Editing an antibody Fv against a Bowman-Birk trypsin inhibitor

The site on the Bowman-Birk type major trypsin inhibitor of Setaria italica poses a mixed chemical problem: positive charges and open backbone lie beside exposed hydrophobic side chains. A binder has to cover the greasy surface while giving the polar groups partners to replace water.

Target sequence: SGERPWKCCDLQTCTKSIPAFCRCRDLLEQCSDACKECGKVRDSDPPRYICQDVYRGIPAPMCHEHQ

Starting Fv: VH: QVQLVESGGGVVRPGRSLRLSCAASGFTVRYSEMNWVRQAPGKGLEWVAYIIGSIDIKYYRDSVKGRFTISRDDSKNTLYLQMNSLRTEDTAVYYCARETEAKYIGRVAFEVIDVWGLGTTVTVSS VL: DIVMTQSPLSLSVTPGEPASISCRSSQSLVFWYGLNALDWYLQKPGHSPQLLIYLASFRASGVPDRFSGSGSGTEYTLKISRVEAEDVGVYYCMQGLSENITFGQGTKLEIK

Structure prediction before any mutation:
């Protein structure tokens, strides 16, 4: 619901509904300011994070559309 | 190692309440889409409710709306179904079920209900 | 709610012969990327349901390739190319497109 906490997402998981409820599983060096629930990946070295937010709307585009 | 174990079923009279529990292991309920699905004796499957994890968005079938409440306790990794004002037509086996990532299709993986508990039986009779 | 209608509601099949089950929805189930929000489940006697086919045509892990799904829009078919004794049970289609999930009535498959 509301603004998407990620501009794009490469590892996106969504419900089949319209609108979709989507999660982004991308491993991040840091969560964006829009992310409300930033989780540190256990045992990551260097530290990596996943934004645990659920976004309601249209699935995001990929961050890396070309290799 | 992913497991769902339901409990709390029983025999009750119409108008009474029951609370079903679904203890989860091998994953975190808060970050999952969880469902209750029921099956009356000799009948088909009927979806009851689901919850979108972390943001607590909840959906209910019309016939239980206002009477049933789906919820979770993150500290116990447990899903609940509070059933109030029970009616004889609520008699069923109640399954707890989790959505899993089906398969990464191109750029987006879509969720499907794939992990089911064994069910707990609720009988509502006078 | 989206009404899901299965046919037949019951069928009896000789082992080794094919079986076909239809599922029709009251609205189109096409959603993101042209995919179809239609899943198939089997409930064997005495067991919880198990996923067979998701997004109309993709086989779930561990499901034998004699099971296949097809269809789009409002009409979907589950086929079993050669029925085996372990295939007995009740088959359900399910839509997850709307906020209210709905199942078909079920199709009971028996060995003749």
């Amino acid at each position: 619901s509301g603004e998407r906490p990620w501009k794009c997402c490469d590892l996106q998981t969504c419900t089949k509904s319209i609108p979709a409820f989507c999660r982004c599983r991308d491993l991040l060096e840091q969560c964006s300011d829009a992310c409300k629930e930033c989780g540190k990946v256990r045992d990551s070295d260097p530290p990596r994070y996943i934004c645990q937010d659920v976004y309601r709307g249209i699935p995001a585009p990929m961050c890396h559309e070309h290799q | 190692q992913v497991q769902l174990v339901e409990s709390g079923g029983g025999v009750v009279r119409p108008g009474r309440s029951l609370r079903l529990s679904c203890a989860a292991s091998g994953f975190t309920v808060r970050y999952s889409e969880m469902n209750w699905v029921r099956q009356a004796p000799g009948k088909g499957l009927e979806w009851v409710a689901y919850i979108i994890g972390s943001i607590d968005i909840k959906y209910y079938r019309d016939s239980v709306k206002g009477r049933f409440t789906i919820s979770r306790d993150d500290s116990k990794n447990t899903l609940y179904l509070q059933m109030n004002s029970l009616r004889t037509e609520d008699t069923a086996v109640y399954y707890c079920a989790r959505e899993t990532e089906a398969k990464y299709i191109g750029r987006v993986a879509f969720e499907v209900i794939d992990v089911w508990g064994l069910g707990t039986t609720v009988t509502v009779s006078s | 709610d989206i009404v899901m209608t299965q046919s037949p509601l019951s069928l009896s099949v000789t082992p080794g012969e094919p079986a076909s089950i239809s599922c029709r929805s009251s609205q189109s189930l096409v959603f993101w990327y042209g995919l179809n929000a239609l899943d198939w489940y089997l409930q064997k006697p005495g067991h919880s349901p198990q996923l067979l086919i998701y997004l109309a045509s993709f086989r779930a892990s561990g499901v034998p390739d004699r099971f296949s799904g097809s269809g789009s829009g409002t009409e979907y078919t589950l086929k079993i190319s050669r029925v085996e004794a372990e295939d007995v049970g009740v088959y359900y289609c399910m839509q997850g497109l709307s906020e209210n999930i709905t199942f078909g009535q079920g199709t009971k498959l028996e060995i003749k």

All structures and binding changes here come from computational prediction, with nothing measured at the bench. H: and L: mark the binder's heavy and light chains, target residues have no prefix, and numbering is sequential along each chain. Each round edits the baseline, the best design so far.

Round 1. Serine in place of H:Tyr31, glutamine in place of H:Ala109 and leucine in place of L:Trp32 are predicted to weaken binding greatly. In the baseline, the tyrosine hydrogen-bonds to Glu37, the alanine pairs backbones with Gln12 and Cys14, and the tryptophan covers Ile18, Pro19, Ala20, Ile58 and Pro59. The variant cannot be placed reliably, so which change matters is unclear.

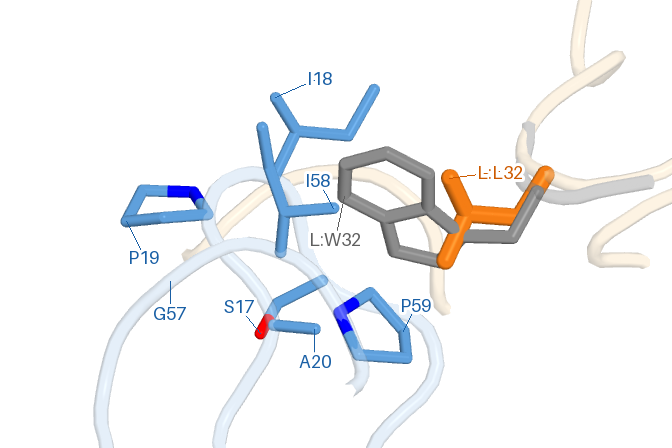
Leucine in place of L:Trp32 near Ile18 and Pro59, with the old side chain gray, the new orange and target residues blue. Dashes in these pictures mark polar contacts in a single prediction; a bond that most other predictions lack is treated as absent in the text.

Round 2. Leucine in place of H:Ile52, arginine in place of H:Gly106 and glycine in place of H:Arg107 have a slightly positive predicted effect and are kept. H:Leu52 still rests against Phe21. Position H:107 trades packing on Met62 for a backbone hydrogen bond with Gln12, while H:Arg106 only grazes Met62. The extra backbone pairing may account for the gain.

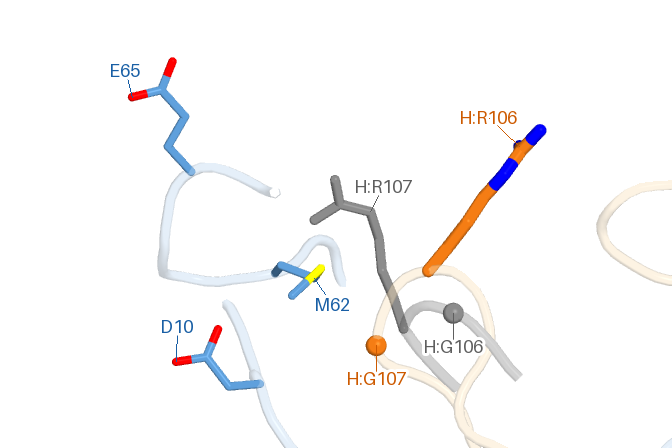
Glycine in place of H:Arg107 and arginine in place of H:Gly106, with Asp10, Met62 and Glu65.

Round 3. With glycine in place of L:Phe31, tyrosine in place of L:Leu97 and histidine in place of L:Glu99, the design is inferior by the score and is dropped. The tyrosine meets Ile18, and the histidine reaches Ser17 and Phe21. Glycine, however, cannot replace the ring that lay against Lys16 and Ile18, a loss that plausibly outweighs these additions.

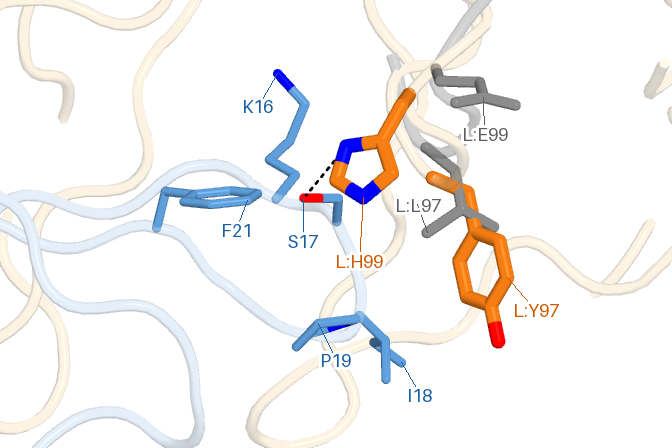
Tyrosine in place of L:Leu97 and histidine in place of L:Glu99, with Ser17, Ile18 and Phe21.

Round 4. Tyrosine in place of L:Phe31 and glutamate in place of L:Trp32 are predicted to weaken binding, so the baseline stands. The tyrosine adds hydrogen bonds to the backbone of Thr15 and Ser17, but the glutamate makes no lasting contact. A carboxylate probably suits the tryptophan's hydrophobic patch poorly. The salt bridge from L:Asp39 to Lys16 also disappears.

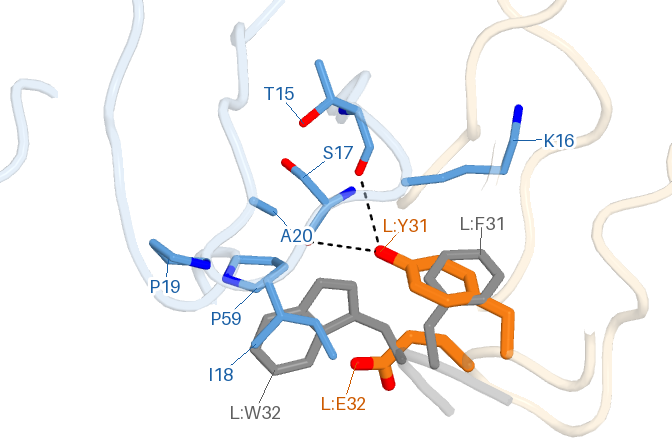
Glutamate in place of L:Trp32 and tyrosine in place of L:Phe31, with Thr15 through Ala20 and Pro59.

Round 5. For phenylalanine in place of H:Tyr104 and valine in place of L:Trp32, the predicted effect is strongly negative, and neither is kept. No dependable pose emerges. Phenylalanine retains the kind of ring that touches Leu11, so suspicion falls more on valine, likely too short to span Ile18 to Pro59.

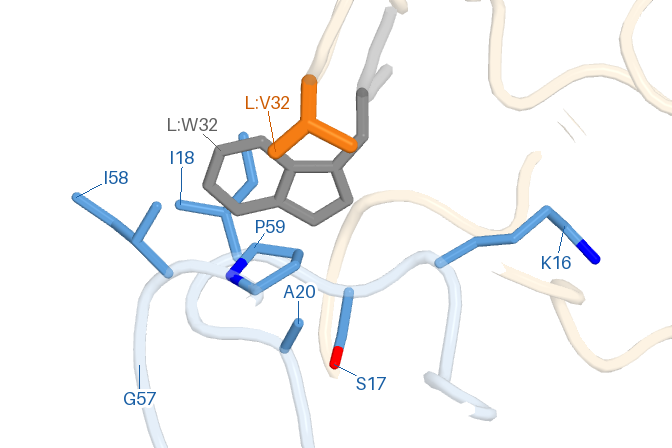
Valine in place of L:Trp32, with Ile18, Ala20, Ile58 and Pro59.

Round 6. Aspartate in place of L:Phe31, glutamate in place of L:Trp32 and tryptophan in place of L:Asp39 give a design far inferior by the score, which is discarded. Its pose is uncertain, but the edits remove both rings flanking Ile18 and the acidic partner of Lys16, any of which could contribute.

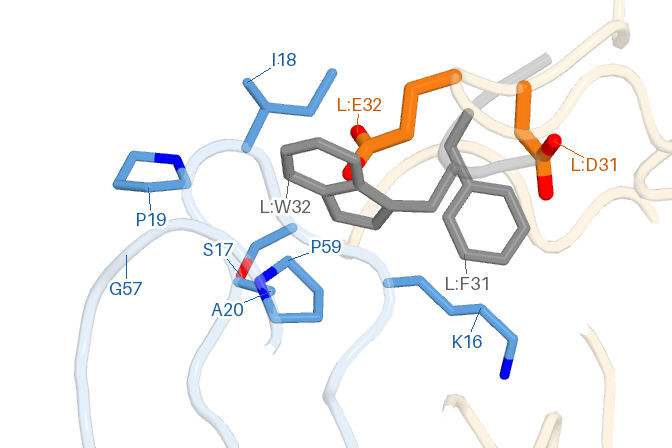
Glutamate in place of L:Trp32 and aspartate in place of L:Phe31, with Lys16, Ile18 and Pro59.

Round 7. With aspartate in place of H:Tyr31, leucine in place of H:Glu111 and histidine in place of L:Glu99, the Fv is predicted to bind more tightly and becomes the baseline. H:Leu111 preserves the main-chain bonds to Cys14 and Lys16 and adds packing along Thr13, Cys14 and Thr15, whose threonine methyl groups may favor a nonpolar neighbor. H:Asp31 gives up Glu37 and Gln52, and L:His99 finds no steady partner. New hydrogen bonds from H:Gly53 and H:Ser54 to Arg23, and from H:Glu101 to Thr13, may also help.

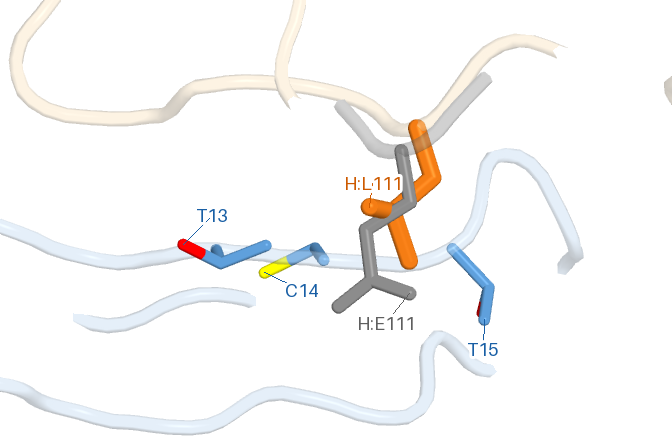
Leucine in place of H:Glu111, with Thr13, Cys14 and Thr15.

Round 8. Tryptophan in place of H:Glu33, glutamine in place of H:Glu101 and isoleucine in place of H:Tyr104 have a negative predicted effect and are dropped. The tryptophan lies against Thr15, Phe21 and Arg23 but forfeits the Arg23 salt bridge. The glutamine bonds to Thr13 and Arg25, while the isoleucine loses Leu11. Arg23 also loses its bonds from H:Gly53 and H:Ser54, suggesting that bulk is a poor substitute for its polar partners.

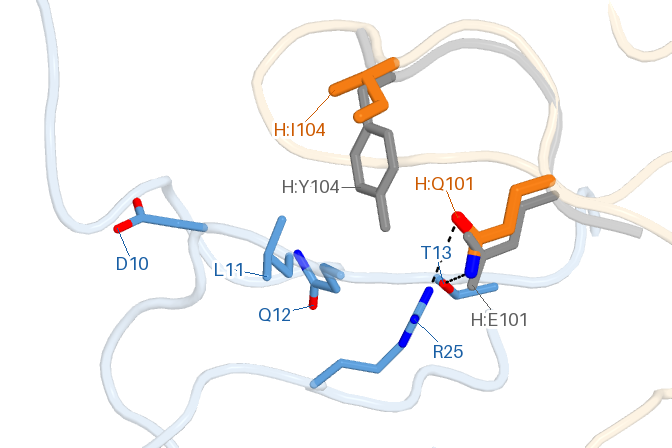
Glutamine in place of H:Glu101 and isoleucine in place of H:Tyr104, with Leu11, Thr13 and Arg25.

Round 9. Threonine in place of H:Ile55 and tyrosine in place of L:Trp32 are predicted to strengthen binding slightly, and both carry forward. The threonine keeps Val54 but releases Phe21. The tyrosine covers the tryptophan's patch except Pro19, and hydrogen-bonds to the backbone of Ala20 instead of Ser17, so a smaller aromatic ring appears sufficient. Nearby, L:Leu97 gains a backbone bond with Ile18.

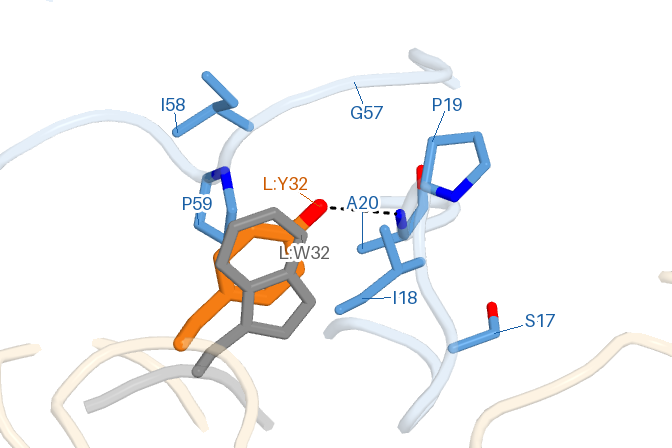
Tyrosine in place of L:Trp32, with Ile18, Ala20, Ile58 and Pro59.

Round 10. With glutamate in place of H:Leu111 and asparagine in place of L:Leu97, the Fv is predicted to bind more weakly, leaving the baseline unchanged. Both positions keep their backbone bonds but shed packing, the first on Cys14 and Thr15, the second on Ile18. A new salt bridge from H:Glu111 to Arg23 apparently fails to compensate, and H:Glu101 loses one with Arg25.

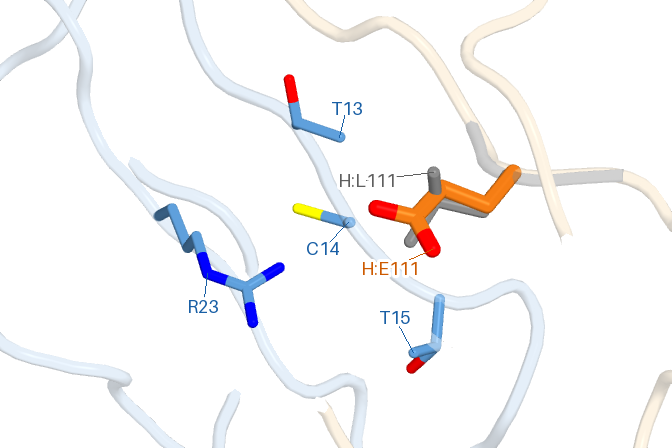
Glutamate in place of H:Leu111, with Thr13 through Thr15 and Arg23.

Round 11. Proline in place of H:Tyr104, glycine in place of H:Arg106 and leucine in place of H:Val112 are together inferior by the score and are set aside. The leucine gains packing on Lys16, and position H:106 still only brushes Met62. The cost may lie in the proline's loss of Leu11, lost Gln12 contacts from H:Gly107 and H:Val108, or the broken bond between L:Tyr32 and Ala20.

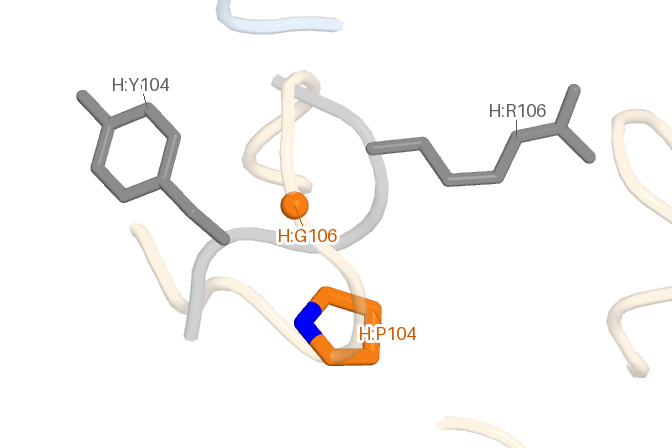
Proline in place of H:Tyr104 and glycine in place of H:Arg106, with the old binder overlaid on the new pose and no target residue near enough to draw.

Round 12. Lysine in place of H:Ser54 and glutamine in place of H:Leu111 are predicted to weaken binding and are not retained. The lysine brings a positive charge close to Arg23, where repulsion is likely. The more polar glutamine preserves the backbone bonds and touches both threonines, but no longer packs against Cys14.

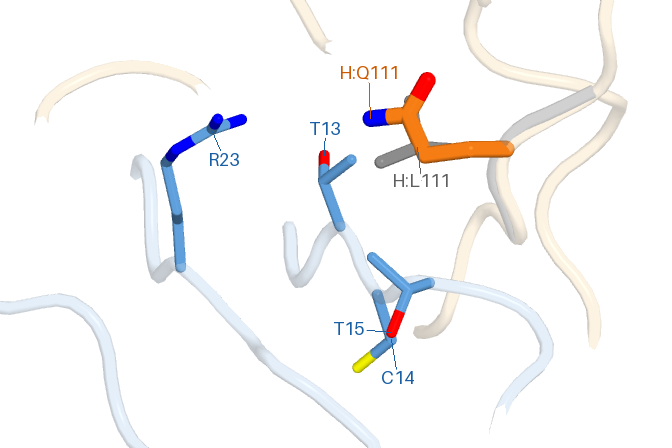
Glutamine in place of H:Leu111, with Thr13 through Thr15 and Arg23.

Round 13. For glycine in place of H:Thr100, arginine in place of H:Gly107 and leucine in place of H:Val112, the predicted effect is negative, and the baseline holds. The arginine keeps the Gln12 backbone bond and reaches Asp10, Met62 and His66, while the other edited positions make little or no contact. Thr13 loses its bond from H:Glu101 and its packing with H:Leu111, which may matter more than the additions.

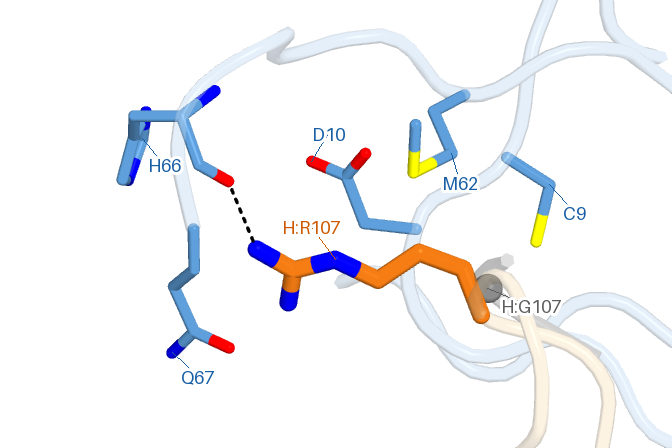
Arginine in place of H:Gly107, with Asp10, Met62 and His66.

Round 14. Isoleucine in place of H:Leu52 and proline in place of H:Tyr104 are predicted to strengthen binding and are adopted. The restored isoleucine stays on Phe21, now joined by H:Tyr59, and L:His99 bonds to the Pro19 backbone. The same Leu11 and Gln12 contacts vanish as in round 11, so they appear dispensable. The contacts do not settle which edit brings the gain.

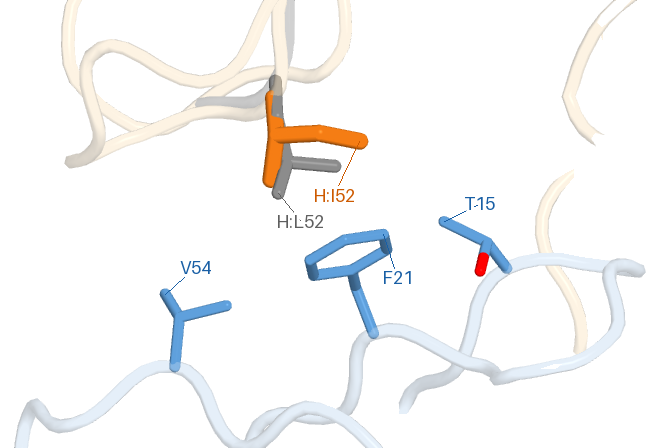
Isoleucine in place of H:Leu52, with Thr15, Phe21 and Val54.

The round 14 design is the best overall, far superior to the start by the score, with a confidently predicted interface. It differs from the start by H:Asp31, H:Thr55, H:Pro104, H:Arg106, H:Gly107, H:Leu111, L:Tyr32 and L:His99.

Final Fv: VH: QVQLVESGGGVVRPGRSLRLSCAASGFTVRDSEMNWVRQAPGKGLEWVAYIIGSTDIKYYRDSVKGRFTISRDDSKNTLYLQMNSLRTEDTAVYYCARETEAKPIRGVAFLVIDVWGLGTTVTVSS VL: DIVMTQSPLSLSVTPGEPASISCRSSQSLVFYYGLNALDWYLQKPGHSPQLLIYLASFRASGVPDRFSGSGSGTEYTLKISRVEAEDVGVYYCMQGLSHNITFGQGTKLEIK

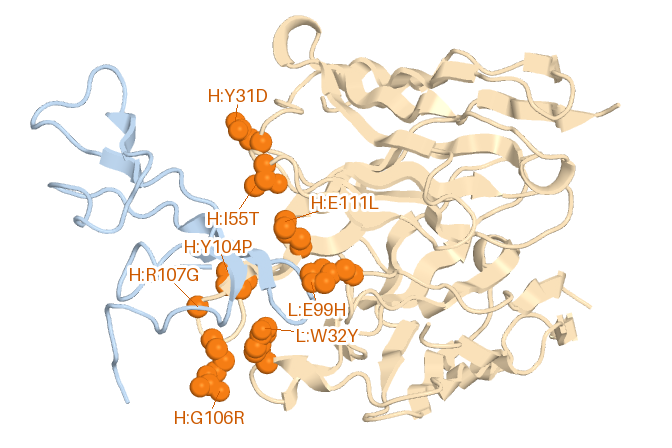
The final complex, with the target pale blue, the binder pale orange and side chains that differ from the start as orange spheres.

Because every round combines edits, preferences at single positions remain inferences. The predictions favor a heavy-chain loop that pairs its backbone with Gln12 and Cys14 through H:Ala109 and H:Leu111, with a nonpolar side chain at H:111. They favor aromatic rings at L:31, over Lys16 and Ile18, and at L:32, over Ile18, Ala20, Ile58 and Pro59. Phe21 takes hydrophobic cover from H:Ile52, H:Ile57 and H:Tyr59, while the acids L:Asp39 and H:Glu33 pair with Lys16 and Arg23, respectively.

The predictions disfavor aliphatic or acidic side chains at L:32, loss of the L:31 ring, polar replacements for H:Leu111, removal of either acid and positive charge beside Arg23. Extra contacts elsewhere do not appear to repay disturbing this core.